Refining a minibinder against a gluconate 2-dehydrogenase subunit 3 family protein

The target was a gluconate 2-dehydrogenase subunit 3 family protein from Pseudomonadota.

Target sequence: MISPVAPHWALNAHAGALTHLQLQQLDRLMDGLLPGDKARRIPSASEAGAAQFVSRLLAQSKPVYSEIPEWAALYPIALAGFDQVATTRFGTALIDLAPQHVNVMLQELRAGQLKGMPVSIDQTALFKILLRHCYQGCFGDPRWGGNRHAMMWHAIGYPLLPADR

Starting binder sequence: MAEEIIEKAIEIFGLSEEELGKLYDKFKEKVSKFIDVSNMSEEELDEIAEILIGELFDRKKAGLPVLEEILKEFMDR

In silico complex, binder last:
Amino acid sequence: MISPVAPHWALNAHAGALTHLQLQQLDRLMDGLLPGDKARRIPSASEAGAAQFVSRLLAQSKPVYSEIPEWAALYPIALAGFDQVATTRFGTALIDLAPQHVNVMLQELRAGQLKGMPVSIDQTALFKILLRHCYQGCFGDPRWGGNRHAMMWHAIGYPLLPADR
Amino acid sequence: MAEEIIEKAIEIFGLSEEELGKLYDKFKEKVSKFIDVSNMSEEELDEIAEILIGELFDRKKAGLPVLEEILKEFMDR
């Protein structure tokens, strides 16, 4: 049964837009943005399901954001670019890349200086898109695959309804 | 704060701009207790708060009972 409080854009969700490999790649990147803290029981972005949130957002048949078609075209190209950089620069696939190297790539992307990315990508704009979607996936409504079990809401003491536990 | 979220705060909750600022501060305080924000810009931290506040607005628009009581309790902590 769908909750009567579901966000309106959630009602049009379909199967996700990203492949299993792309979800794993995005999980690795988003853990660079919000890595969590196991000792303090603070979830990472991948534990919260932020990549699954993005995959469902991009698959909207009735997009709530006019940018969704642009993002849906961008993410596969960007993920392939990050994987190419991981391979050529660090000798590993993106999904196996060590966290400190993920952080190096993200810092350089933010500065528009990540060598090896497709020239068509506006790197600083891409960083902002990734960060925005990571935050939405971590802190938004759990019904979209992110913020699994409301774990980020629990972590910050968000005002919870009984159904959010 | 963007003018759009200010208009929503007034329309949906009857909050003044000052009260909205306190809500932002409260959510940023809660996030900073549990996530290392030392390298976040103020704009990035504001973005997280906007997401959390936006979810409250969506829940208020959906007519959830007791949301106002729950929010008051959260703000008083």

All structures and outcomes described here were computed rather than measured, and remain plausible but untested predictions.

In the first round, under the binder mutations Lys30 to Arg, Phe57 to Ile and Asp58 to Asn, predicted affinity went up. Lys30 had only grazed the target's Ile156, whereas arginine lay against it. Asn58 made slight contact with the target's Val5 and Trp144, and position 57 had no lasting contact before or after. No single mutation could be credited, and all three were kept in the incumbent, the best design so far and the basis for the next round.

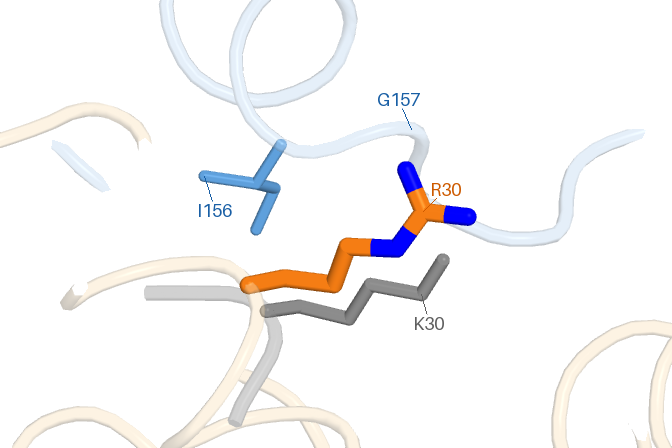
Lys30 to Arg beside target Ile156 and Gly157, with the old side chain gray, the new one orange and target residues blue. The close-ups each come from a single predicted structure, whose polar contacts are dashed; the text counts only contacts that most of the models share.

The second round compared Phe34 to Ser, Ile51 to Asn and Glu55 to His with the incumbent, and the computed outcome was negative for binding. Ser34 hydrogen-bonded to the backbone of target Ala155 but lost the ring's contact with target Ile42. Ile51 had covered the target's Tyr135, Gln136 and Phe139, while asparagine merely brushed Gln136. His55 lay against target Trp153 and Tyr158, and the binder shifted. Losing two hydrophobic side chains probably outweighed the new hydrogen bond.

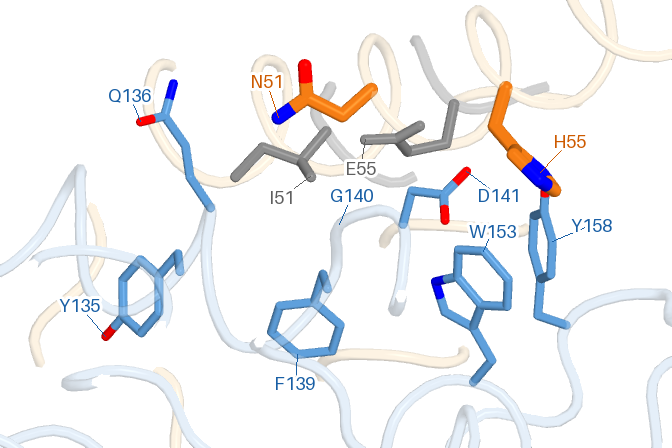
Glu55 to His and Ile51 to Asn, with target Tyr135, Gln136, Phe139, Asp141 and Trp153.

When it came to Arg30 to Gly and Leu52 to Gly, predicted binding got far worse. The binder could no longer be placed reliably. Leu52 had nestled against the target's Phe139, Ile156 and Tyr158, and Arg30 against Ile156. Glycine offers no side chain for such packing and tends to destabilize helices, either of which might explain the loss.

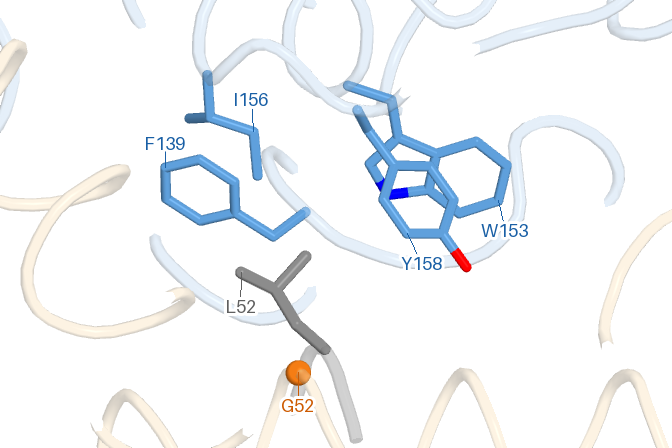
Leu52 to Gly, with target Phe139, Trp153, Ile156 and Tyr158.

With Ile5 to Leu, Glu47 to Phe and Lys61 to Arg, the modelled association seemed to improve. Glu47 had rested on target Tyr135, and phenylalanine also reached target Arg132. An aromatic ring can lie against both tyrosine and arginine, making this the likeliest contributor, since neither Leu5 nor Arg61 touched the target steadily. All three were carried forward.

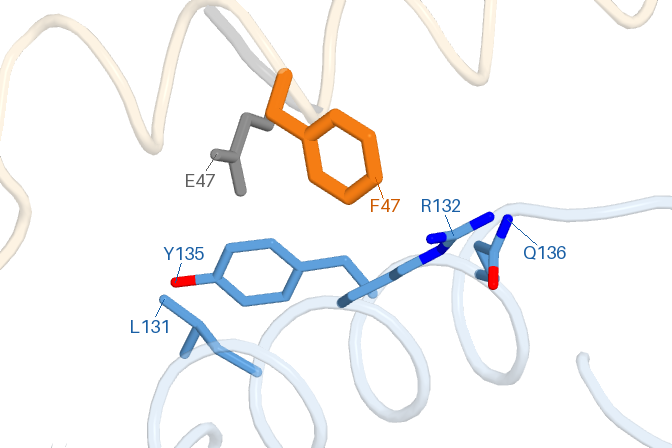
Glu47 to Phe, with target Leu131, Arg132, Tyr135 and Gln136.

Under Glu3 to Arg, Phe47 to Glu and Leu64 to Ile, predicted affinity went down. The restored glutamate only skimmed the target's Arg132 and Tyr135. Position 3 stayed off the interface and Ile64 kept the contact with target Leu161, so this round again pointed to the ring at 47, without isolating it.

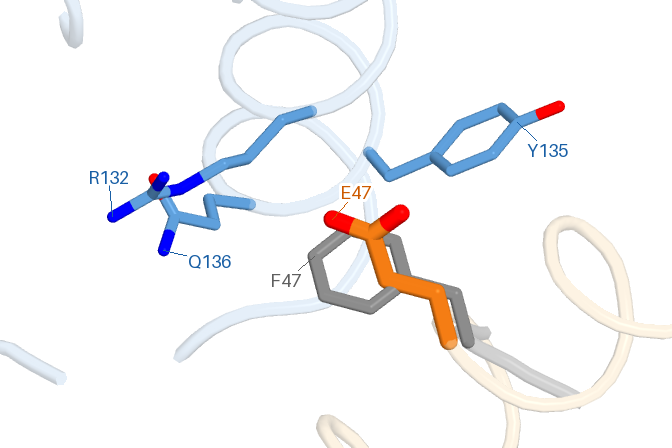
Phe47 to Glu, with target Arg132, Tyr135 and Gln136.

Set against the incumbent, Ala62 to Gln and Phe74 to Thr were computed to be unfavorable for binding. Gln62 gained just a glancing contact with target Arg143. Threonine lost the packing of Phe74 on target Pro159, and the binder's Phe27 left that proline too. Aromatic rings pair well with proline, so uncovering it may have been the cost.

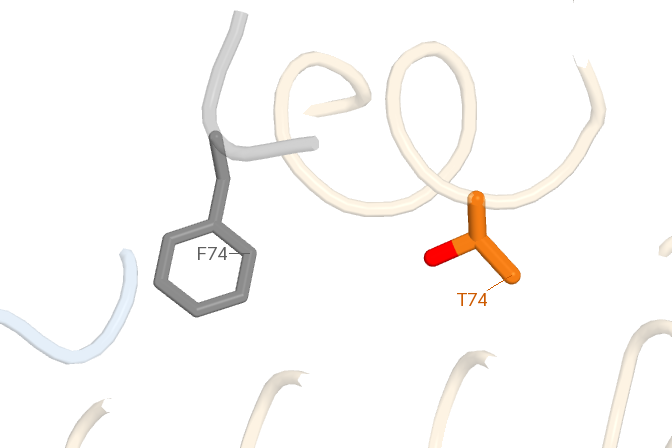
Phe74 to Thr, with the old binder laid onto the new pose and no target residue near enough to draw.

As for Phe27 to Val and Arg30 to Lys, predicted binding got worse. Lys30 still lay against target Ile156, but valine lost the ring's contacts with target Tyr158 and Pro159. It was probably too short to reach them, although the return to lysine may also have mattered.

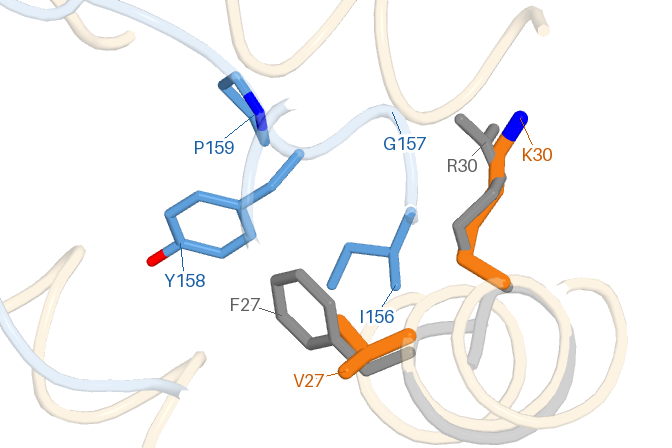
Arg30 to Lys and Phe27 to Val, with target Ile156, Gly157, Tyr158 and Pro159.

With Ile48 to Gln, the modelled association seemed to deteriorate sharply. Isoleucine had sat against the target's Tyr135 and Phe139, and with glutamine no dependable binding arrangement emerged. Here a single mutation was responsible, presumably because a polar amide is costly to bury against aromatic rings.

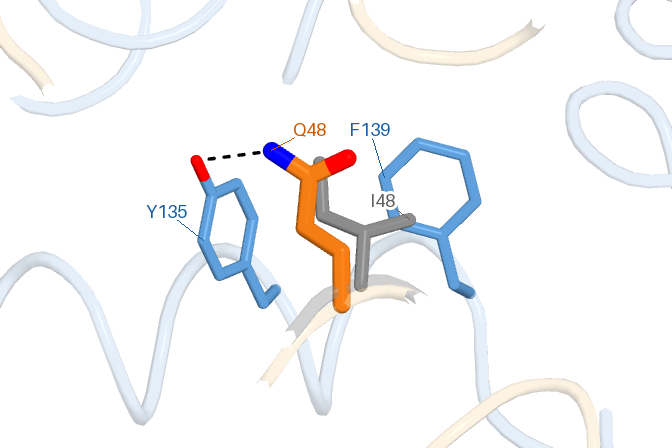
Ile48 to Gln, with target Tyr135 and Phe139.

Under Glu55 to Ala, predicted affinity rose. Glutamate had touched the target's Gly140, Asp141, Trp144 and Trp153 and hydrogen-bonded to the Asp141 backbone, but this held two negative charges close together. Alanine kept only the Trp153 contact, while the binder's Arg59 formed a salt bridge with Asp141. Exchanging repulsion for attraction was apparently worth more than the lost contacts, and Ala55 joined the incumbent.

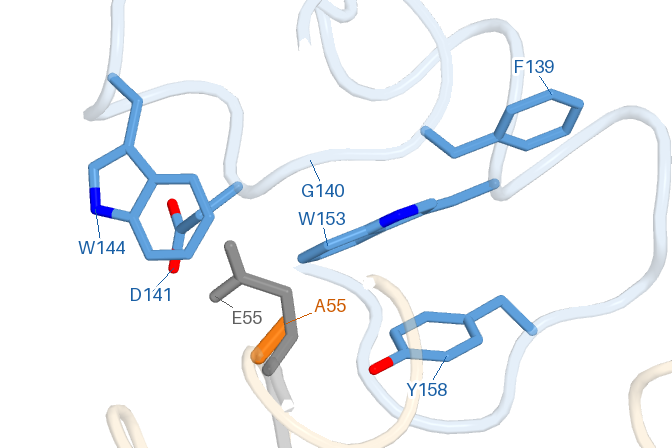
Glu55 to Ala, with target Gly140, Asp141, Trp144 and Trp153.

The next round weighed Ile48 to Arg, Leu52 to Phe and Arg59 to Ile against that design, and the computed outcome was strongly negative for binding. No trustworthy pose remained to explain it. The earlier contacts suggested several causes: a charge against target Tyr135 and Phe139, excess bulk where Leu52 had fitted, and removal of the salt bridge to target Asp141.

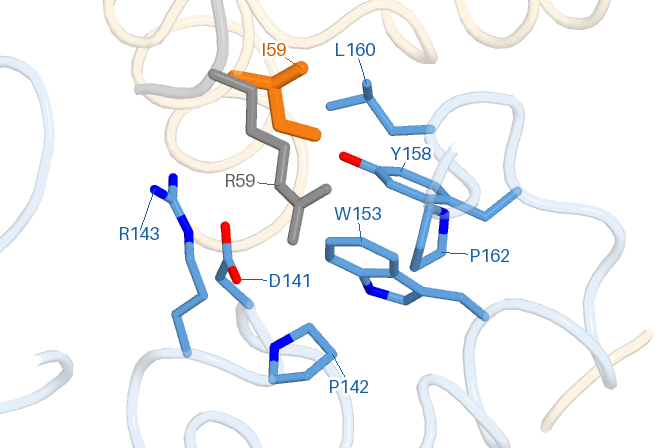
Arg59 to Ile, with the variant laid onto the earlier design's pose beside target Asp141, Arg143, Trp153 and Leu160.

When it came to Phe47 to Tyr and Ile48 to Phe, predicted binding got much worse. Phe48 still met the target's Tyr135 and Phe139, but Tyr47 retained only target Arg132. The binder shifted, forming some new hydrogen bonds while losing that of Lys33 to target Arg40 and the packing of Phe27 on target Pro159. The larger side chains may not have fitted the original arrangement.

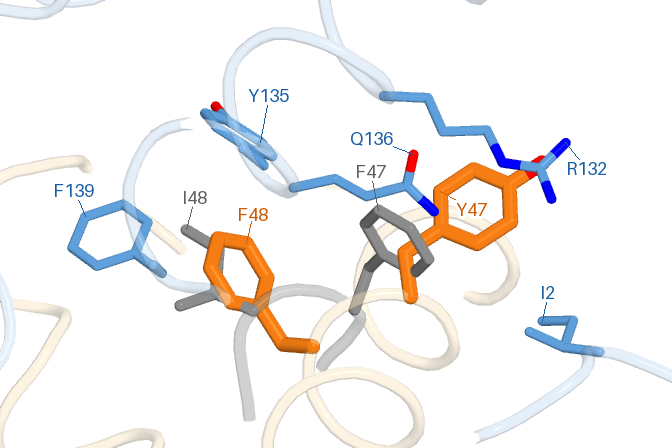
Phe47 to Tyr and Ile48 to Phe, with target Arg132, Tyr135, Gln136 and Phe139.

With Phe34 to Leu, the modelled association seemed to improve. Leucine kept the contact with target Ile42 and traded target Arg40 and Ile156 for Phe139 and Ala155. The binder's Val31 also reached Phe139, and its Leu56 gained a backbone hydrogen bond to target Tyr158. A smaller but still hydrophobic side chain perhaps let the surfaces settle together, and it was retained.

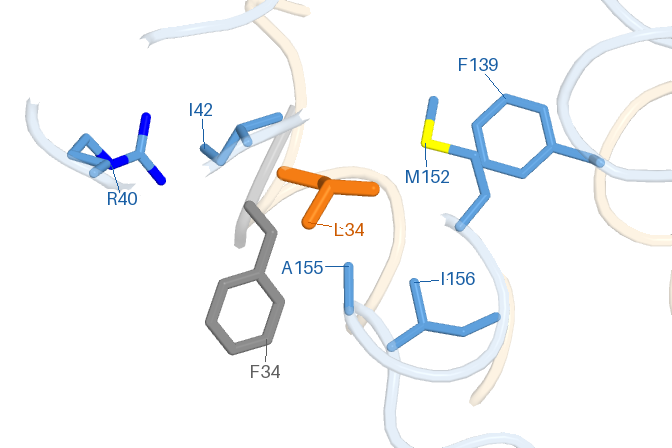
Phe34 to Leu, with target Arg40, Ile42, Phe139, Ala155 and Ile156.

Under Leu20 to Val and Ile35 to Leu, predicted affinity went up. Position 20 had no stable target contact in either form. Ile35 had touched the target's own Leu34, and leucine, which branches farther from the backbone, added target Phe139. That reach was the probable benefit, and both mutations entered the incumbent.

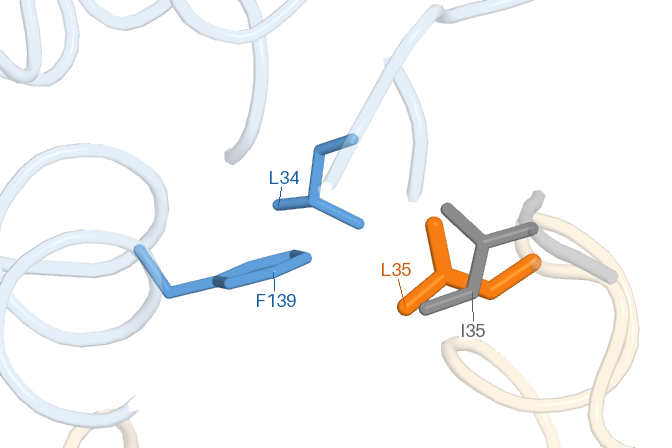
Ile35 to Leu, with target Leu34 and Phe139.

Compared with this incumbent, Glu44 to Trp and Leu52 to Pro gave a negative computed outcome for binding. Trp44 added the target's Lys128 and Arg132 to existing contacts with Leu131 and Tyr135. Pro52, however, touched only target Trp153, giving up Phe139, Ile156 and Tyr158 along with the backbone hydrogen bond to Tyr158. That loss, and proline's tendency to distort helices, probably outweighed anything the tryptophan offered.

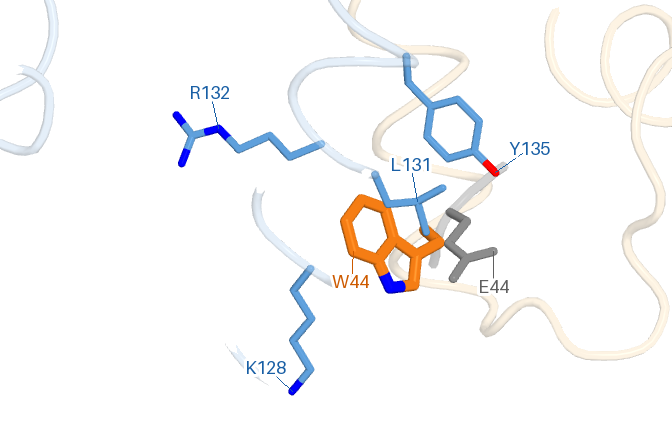
Glu44 to Trp, with target Lys128, Leu131, Arg132 and Tyr135.

In the case of Leu67 to Ala, predicted binding got worse. This loop leucine had only brushed target Leu161, and alanine made no steady contact. The binder's Arg59 left target Leu160 and gained a salt bridge to target Asp164, while its Leu64 left target Arg143. The loop may have rearranged, but the contacts did not clearly explain the result.

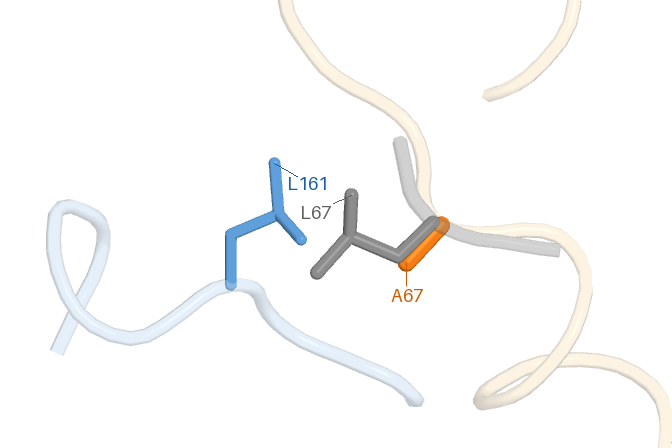
Leu67 to Ala, with target Leu161.

With Phe27 to Leu, the modelled association seemed to hold. Leucine lost target Pro159 but, unlike the earlier valine, still reached target Tyr158, suggesting that hydrophobic reach mattered more here than aromaticity. The incumbent kept Phe27.

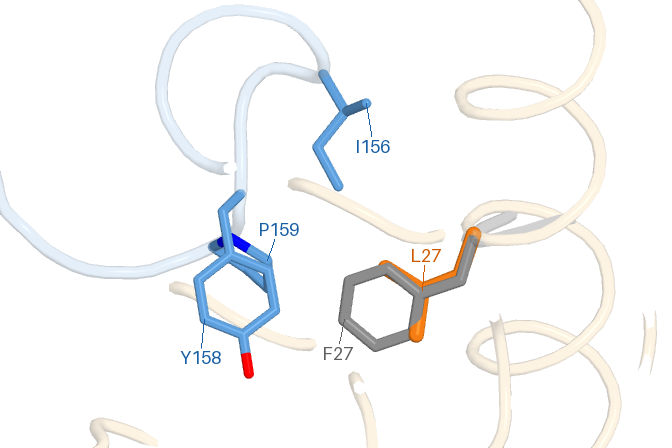
Phe27 to Leu, with target Ile156, Tyr158 and Pro159.

Under Leu35 to Phe and Leu56 to Ile, predicted affinity fell. Phe35 added contacts with target Ile42 and Met152, but the binder's Leu34 came off target Phe139. Ile56 still lay against target Tyr158 and Leu160, though without the backbone hydrogen bond to Tyr158. Either disturbance could have offset the extra packing.

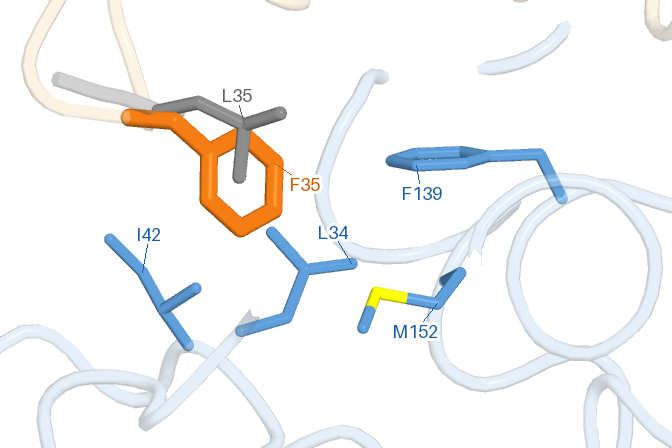
Leu35 to Phe, with target Leu34, Ile42, Phe139 and Met152.

Against the incumbent, Ala55 to Tyr was computed to be strongly negative for binding. Tyrosine reached the target's Asp141 and Tyr158 as well as Trp153, but the binder lost both the Arg59 salt bridge to Asp141 and the Leu56 backbone hydrogen bond to Tyr158. The ring seemed to crowd out its neighbors' interactions, consistent with alanine's earlier advantage over glutamate.

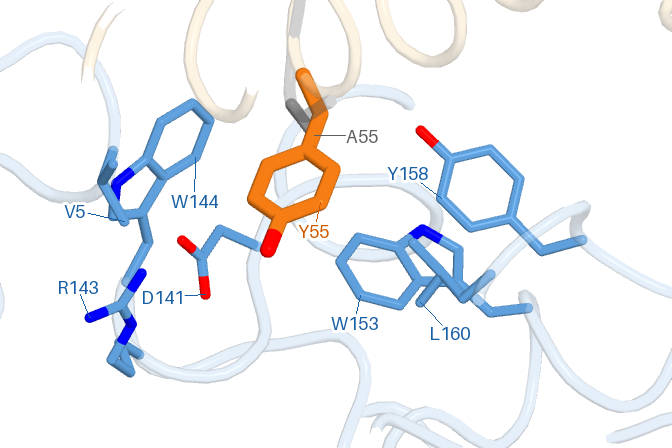
Ala55 to Tyr, with target Asp141, Arg143, Trp153 and Tyr158.

The best design overall came from the thirteenth round and was predicted to bind far better than the start. It carried Ile5 to Leu, Leu20 to Val, Lys30 to Arg, Phe34 to Leu, Ile35 to Leu, Glu47 to Phe, Glu55 to Ala, Phe57 to Ile, Asp58 to Asn and Lys61 to Arg.

Final binder sequence: MAEELIEKAIEIFGLSEEEVGKLYDKFKERVSKLLDVSNMSEEELDFIAEILIGALINRKRAGLPVLEEILKEFMDR

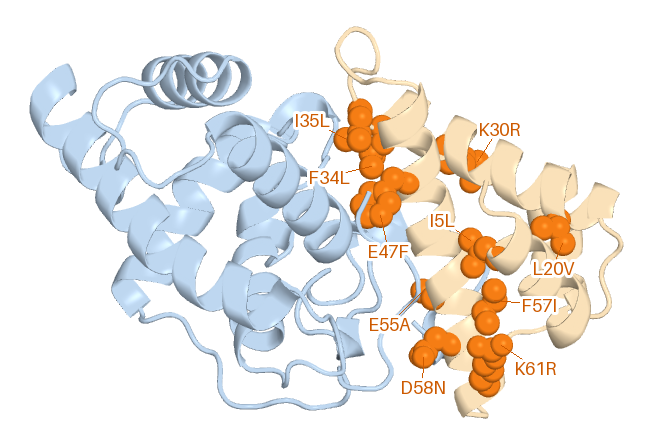
The final complex, with the target pale blue, the binder pale orange and side chains that differ from the start as orange spheres.

The predictions favored a closely fitted hydrophobic face over the target's Tyr135 and Phe139. On the binder, this meant aliphatic side chains at Ile48, Ile51 and Leu52, leucines at 34 and 35, and phenylalanine at 47. The target's Tyr158 and Pro159 were well served by phenylalanine or leucine at binder position 27, phenylalanine at 74, and backbone hydrogen bonds from Leu52 and Leu56. Near target Asp141, the preference was for a small, uncharged residue at binder position 55, leaving Arg59 room for its salt bridge.

The clearest things to avoid in the binder, each predicted from a lone mutation, were polar glutamine at 48, an acidic or bulky side chain at 55, and a shortened Leu67. Combined mutations also argued, less directly, against polar residues at 34 and 51, aromatic rings at 35 and 48, and glycine, proline or phenylalanine at 52. Throughout, the predictions tended to reward side chains that fitted alongside their neighbors over those that simply touched more of the target.